# Redesigning a minibinder against a Bacillus histidine kinase

The target is a histidine kinase from Bacillus, possibly a single domain of it.

Target sequence: MYMRHNFRHRFRRKNNTLNKTTSFKDKTSSFPDHISPQVESIQKKYQEAEEQIAHLKNIIFHQERLCLVGRFAAGIAHEVRNPLTIIKGFMQLLHKDLERIDKKDYAEMVISEVNRANHIIENFLTAAKFNESSKKKVYLKQFFAEIDALIQSEALLRNIKISINLEQVDSNCATQMDSQEIKQVFLNLLKNSVEAIEDSPNKNEGYICIKVIQKNEYIKISINDNGKGMDDAVLLNLYTPFFTTKEEGTGLGMALCREIIHNHNGKIEVESEVGVGTRFDIYLNRSE

Starting binder: SDSDDRNERIEKNLKALKAELIRIKKKLKELKKAVNGVTKKKFKEFIKALKRLIKLLKYLIYG

All structures and binding outcomes described here are computed predictions, not measurements.

## The two ends of the binder

Round 1 tries R6N/L56T, and the predicted effect on binding is strongly detrimental. Binder Arg6 only grazes target Cys67 and the stretch from Ala127 to Phe130, while Asn6 has no steady partner. Binder Leu56 has none either, yet Thr56 meets target Met109 and Val110 in a shifted pose. Binder Asn7, Ile10 and Leu17 each lose an interaction, so a new contact need not mean progress. The starting design remains the baseline.

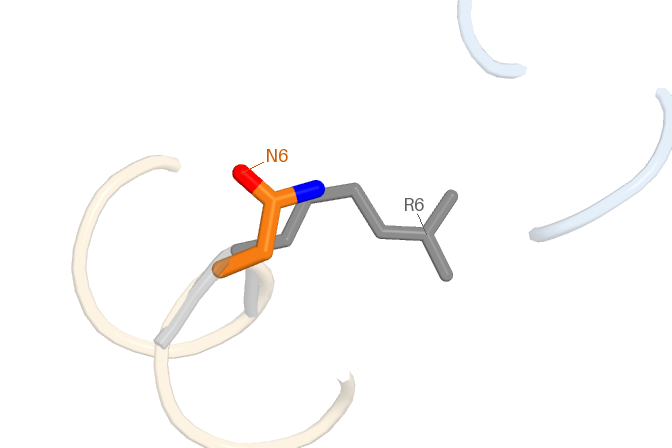
R6N, with the old binder overlaid on the new pose, the old side chain gray and the new one orange; target residues, blue in close-ups, are too distant to be drawn. Here and below, any dashes link polar atoms that lie close in one sampled model; the discussion ignores those that don't recur across predictions.

Round 2 sets G63P against the baseline: predicted binding is much weaker. The binder's terminal glycine just brushes target Arg65, and with proline the binder cannot be placed reliably. So slight a contact does not explain the loss, though the terminus may need glycine's flexibility.

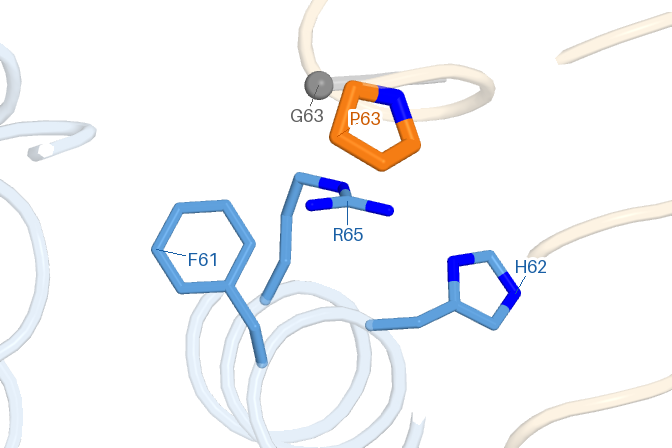
G63P beside target Phe61, His62 and Arg65.

If the binder is given N7L, as in round 3, it will likely bind the target far worse. Asn7, on the binder's first helix, hydrogen-bonds to target Gln63, including its backbone, and rests against target Leu66. Leucine is similar in size, but its side chain cannot form hydrogen bonds, which may be why no dependable pose emerges.

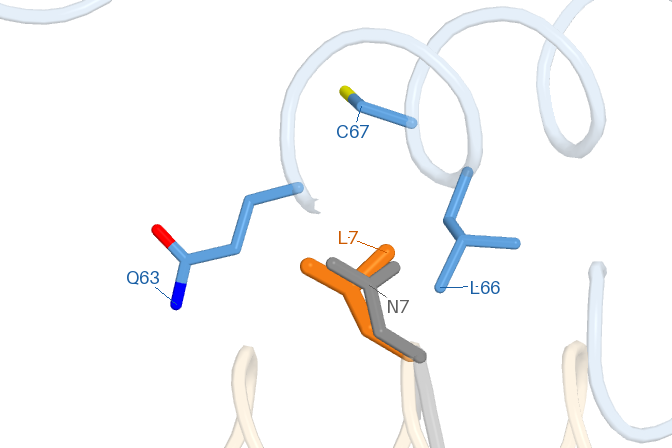
N7L with target Gln63, Leu66 and Cys67.

## Along the paired helices

In round 4, the predicted effect of N13M/I61Q on binding is very unfavorable. Binder Asn13 lies against target Asn123 and Phe124, while Ile61, on the binder's second helix, makes backbone hydrogen bonds to target His62 and Arg65. The mutant's placement is uncertain, and neither mutation can be blamed alone.

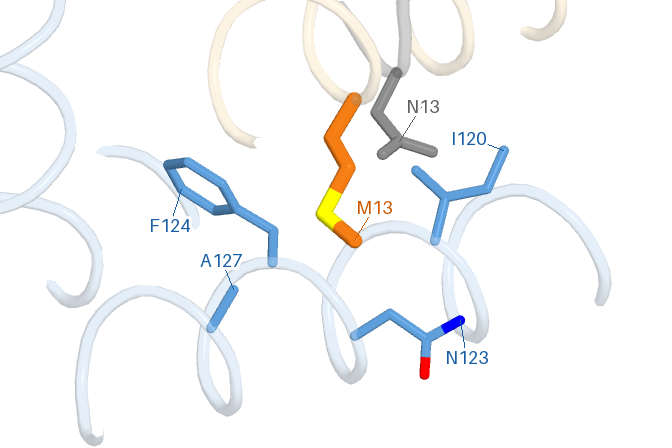
N13M among target Ile120, Asn123, Phe124 and Ala127.

Round 5 compares E20K/L60V with the baseline: much weaker in modelled binding. Binder Glu20 forms a salt bridge with target Arg116 but also sits near the like-charged target Glu113. Binder Leu60 nestles against target Val69, Ile76 and Phe242. The mutant has no trustworthy pose, perhaps because lysine repels Arg116 or because valine is too short for that hydrophobic patch.

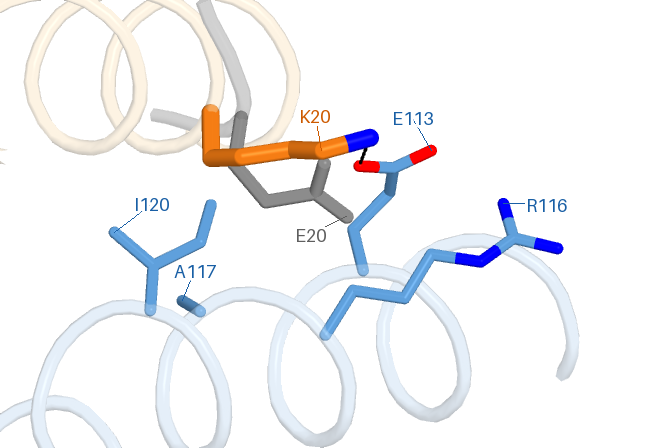
E20K with target Glu113, Arg116, Ala117 and Ile120.

Given L53M/Y62W in round 6, the binder is expected to bind far worse. Its Leu53 covers target Val80 and Pro83, whereas its Tyr62 hardly reaches target Arg65. A more flexible methionine or a bulkier tryptophan could disturb the fit, but the mutant's position is too uncertain to tell.

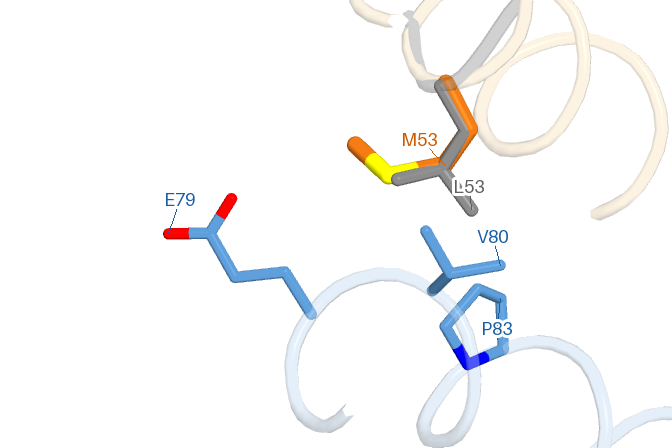
L53M near target Glu79, Val80 and Pro83.

Round 7 introduces L14F, whose computed effect on binding is severely detrimental. Binder Leu14 leans on target Phe124, and the phenylalanine version yields no convincing complex. Both side chains are hydrophobic, so the likely problem is the ring's size or shape.

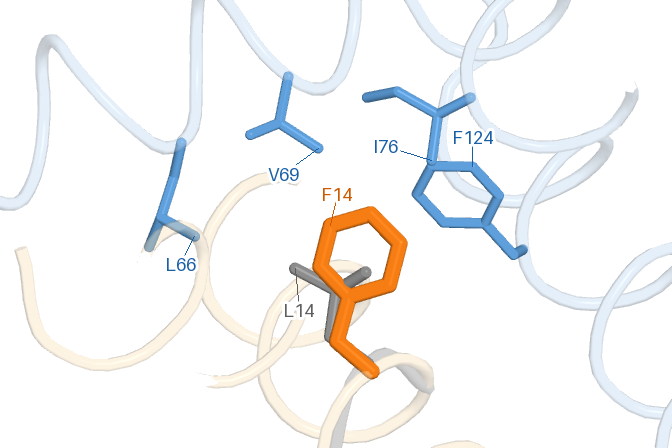
L14F overlaid on the baseline pose, with target Leu66, Val69, Ile76 and Phe124.

## The edge at target Tyr106

Round 8 weighs E30V against the baseline: predicted binding is stronger. Glu30, late in the binder's first helix, touches target Tyr106. Valine keeps that contact, and binder Lys27 now reaches the same tyrosine. A compact nonpolar side chain plausibly suits the aromatic ring better than a carboxylate does. E30V is carried forward into the baseline.

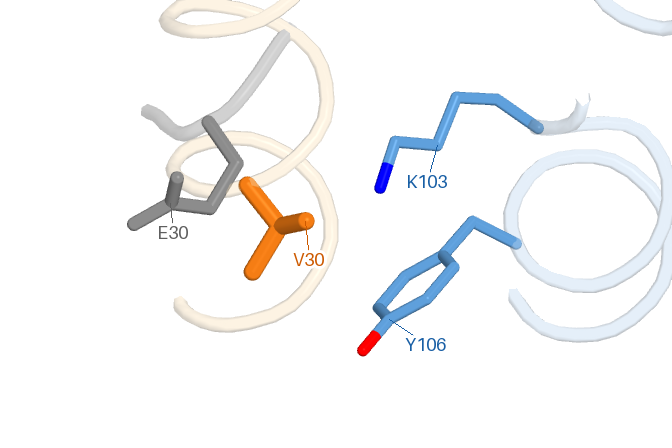
E30V beside target Lys103 and Tyr106.

## The hydrophobic strip from target Val80 to Ile87

With N7K/L50E in round 9, the binder is predicted to bind far worse. Binder Asn7 supplies the hydrogen bonds to target Gln63, and binder Leu50 sits against target Ile87. The mutant finds no settled position. Lysine may fail to reproduce asparagine's bonding geometry, and glutamate would bring a charge to a nonpolar surface.

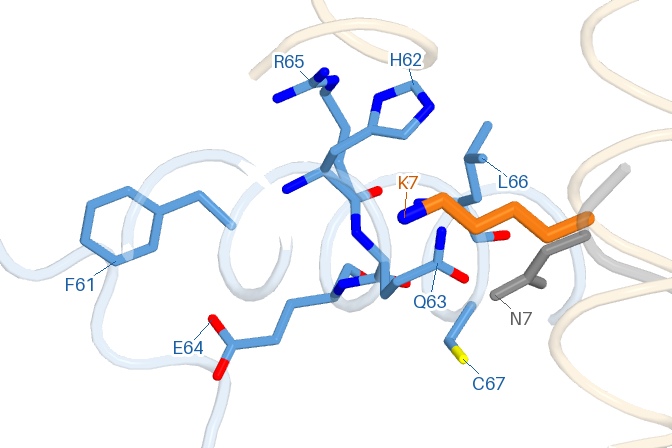
N7K overlaid on the baseline pose, with target Phe61 through Cys67.

The modelled effect of R23K/L53N on binding, in round 10, is highly detrimental. Binder Arg23 makes a salt bridge with target Glu113, and binder Leu53 contacts target Val80 and Pro83. No reliable new contacts can be read. Lysine preserves the charge, whereas asparagine makes a hydrophobic contact polar, so L53N is the likelier suspect.

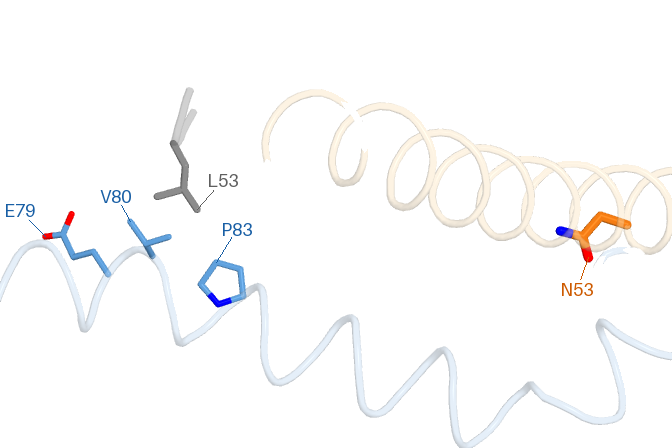
L53N overlaid on the baseline pose, with target Glu79, Val80 and Pro83.

## The target surface from Tyr106 to Phe130

Round 11 sets E20S/T39P against the baseline: stronger in predicted binding. Binder Ser20 gives up glutamate's salt bridge to target Arg116 and its nearby packing, but replaces the like-charge encounter with target Glu113 by a hydrogen bond. On the binder's second helix, Thr39 only skims target Phe90 and Leu94, while Pro39 settles against Leu94.

There are costs: binder Lys27 loses its salt bridge to target Glu113, binder Phe43 leaves target Leu94, and binder Arg23 comes near the like-charged target Arg116. Relieved acid repulsion, the proline's packing or both may outweigh these. Both mutations join E30V in the baseline.

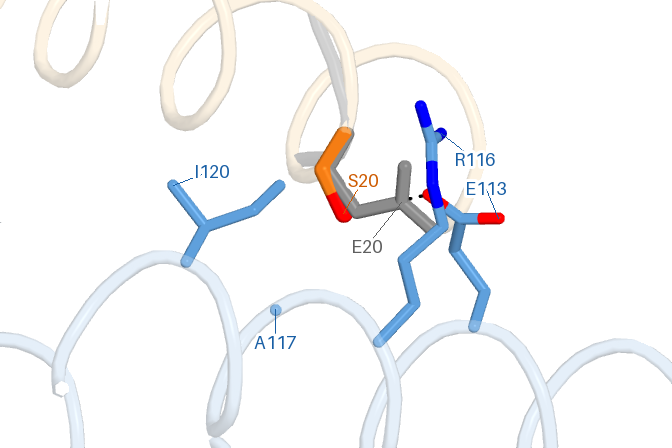
E20S with target Glu113, Arg116, Ala117 and Ile120.

If the binder receives R6E/N13Y, in round 12, it is expected to bind much worse. Binder Arg6 now rests on target Phe130, and binder Asn13 still meets target Asn123 and Phe124. The mutant cannot be positioned with confidence. Either the charge reversal or the added bulk could be responsible.

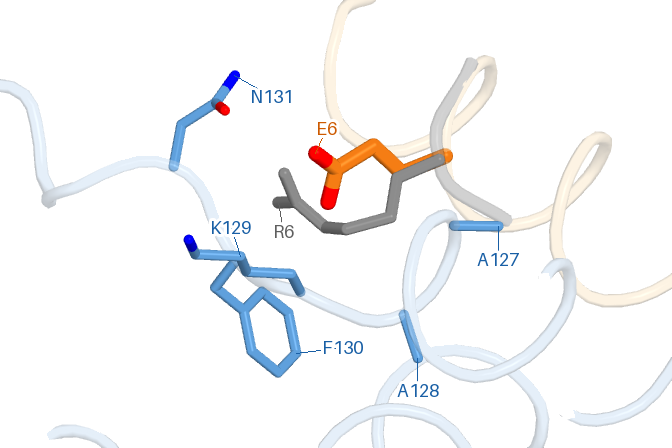
R6E overlaid on the baseline pose, with target Ala127 through Asn131.

Round 13 tries R23K alone, and the predicted effect on binding is roughly neutral. Binder Lys23 still touches target Glu113, but loses both arginine's salt bridge to it and the unfavorable closeness to target Arg116. These changes may cancel. The result also points toward L53N as the problem in round 10, although that baseline differs. The binder keeps Arg23.

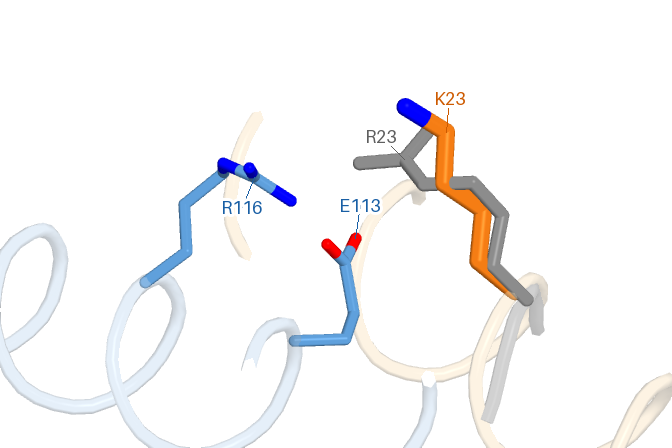
R23K near target Glu113 and Arg116.

Round 14 compares S3N/K27H with the baseline: computed binding is far weaker. Binder Ser3 has no lasting target contact, whereas binder Lys27 lies along target Tyr106, Met109 and Val110. The mutant's pose is unresolved, but the old contacts make position 27 the more plausible cause.

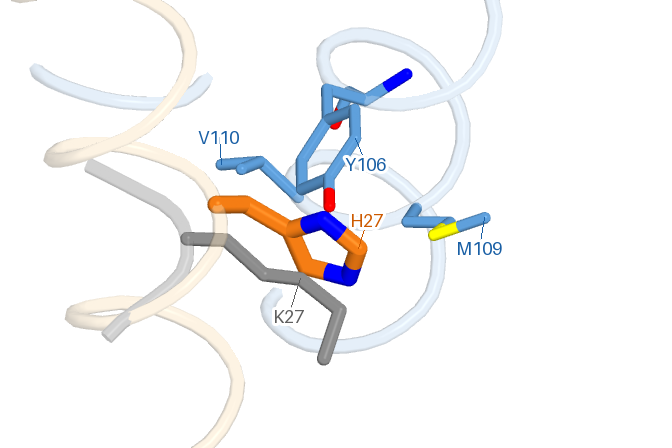
K27H overlaid on the baseline pose, with target Tyr106, Met109 and Val110.

## Around target Ile76 and Glu79

Given L56V/G63P in round 15, the binder is predicted to bind far worse. Its Leu56 and Gly63 make only glancing contact with target Glu79 and Arg65, respectively, which does little to explain why the mutant lacks a clear pose. G63P is harmful alone in round 2 and may suffice here, leaving the effect of L56V unknown.

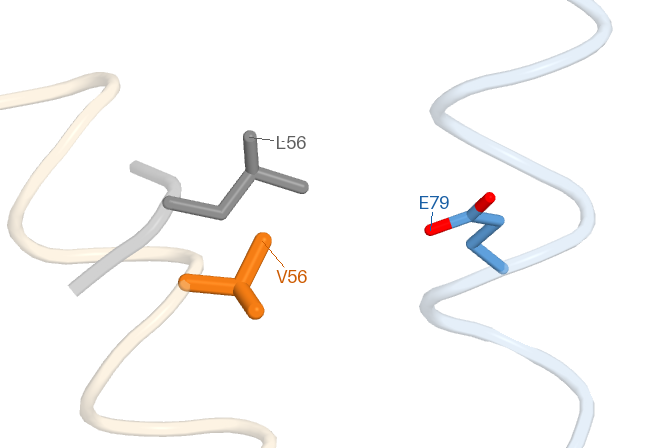
L56V overlaid on the baseline pose, with target Glu79.

Round 16 isolates K27H, and its modelled effect on binding is strongly detrimental. The pose shifts, and binder His27 merely brushes target Ile76 and Glu79, away from lysine's partners Tyr106, Met109 and Val110. Binder Asn7 loses its bond to the target Gln63 backbone, and binder Leu21 and Leu31 part from target Val80 and Met91, respectively. Histidine's ring probably cannot replace lysine's long, flexible chain, which could also account for round 14.

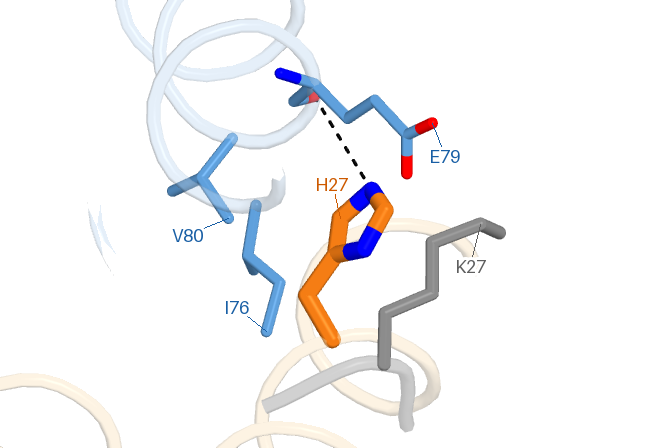
K27H with the old binder overlaid on the new pose, near target Ile76, Glu79 and Val80.

Round 17 weighs L60Q against the baseline: much weaker in predicted binding. Binder Leu60 hydrogen-bonds through its backbone to target Arg65 and tucks its side chain against target Val69, Ile76 and Phe242. With glutamine, no credible pose remains. A polar amide presumably suits this nonpolar patch poorly, and the baseline is unchanged.

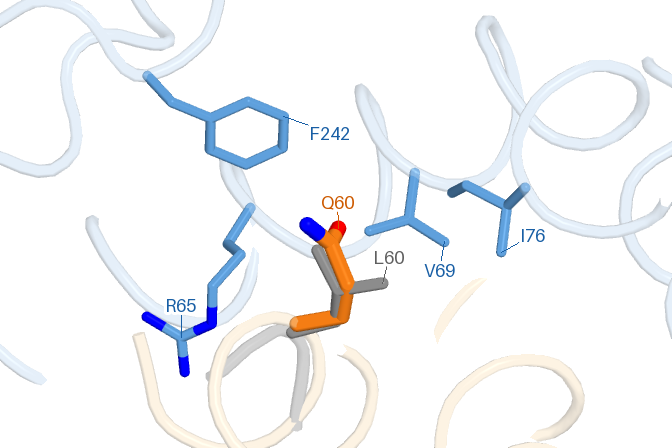
L60Q overlaid on the baseline pose, with target Arg65, Val69, Ile76 and Phe242.

## The whole interface

The best design carries E20S/E30V/T39P and is predicted to bind far better than the start, with a confidently modelled interface.

Final binder: SDSDDRNERIEKNLKALKASLIRIKKKLKVLKKAVNGVPKKKFKEFIKALKRLIKLLKYLIYG

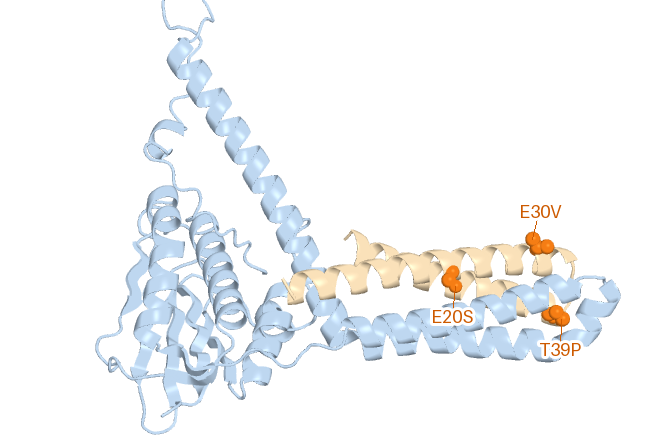
The final complex, with the target pale blue, the binder pale orange and side chains that differ from the start as orange spheres.

The predictions favor a long hydrophobic face, built from binder Ile10, Leu14, Leu17, Leu21, Ile24, Leu28 and Leu31 on the first helix and Phe43, Phe46, Leu50, Leu53 and Leu60 on the second. Polar contacts accompany it: binder Asn7 with target Gln63, binder Glu11 with target His62, and binder Arg52 with target Glu79.

Single mutations support a hydrogen-bonding asparagine at binder position 7, leucines at 14 and 60, a long lysine at 27 and a small nonpolar valine at 30. Position 23 accepts arginine or lysine. A small hydrogen-bonding serine at 20 and proline at 39 are favored as a pair.

The predictions argue against leucine at binder position 7, rings at 14 or 27, a polar side chain at 60 and proline at 63. Polar replacements at 50 and 53 also look unfavorable, though that evidence comes only from paired mutations.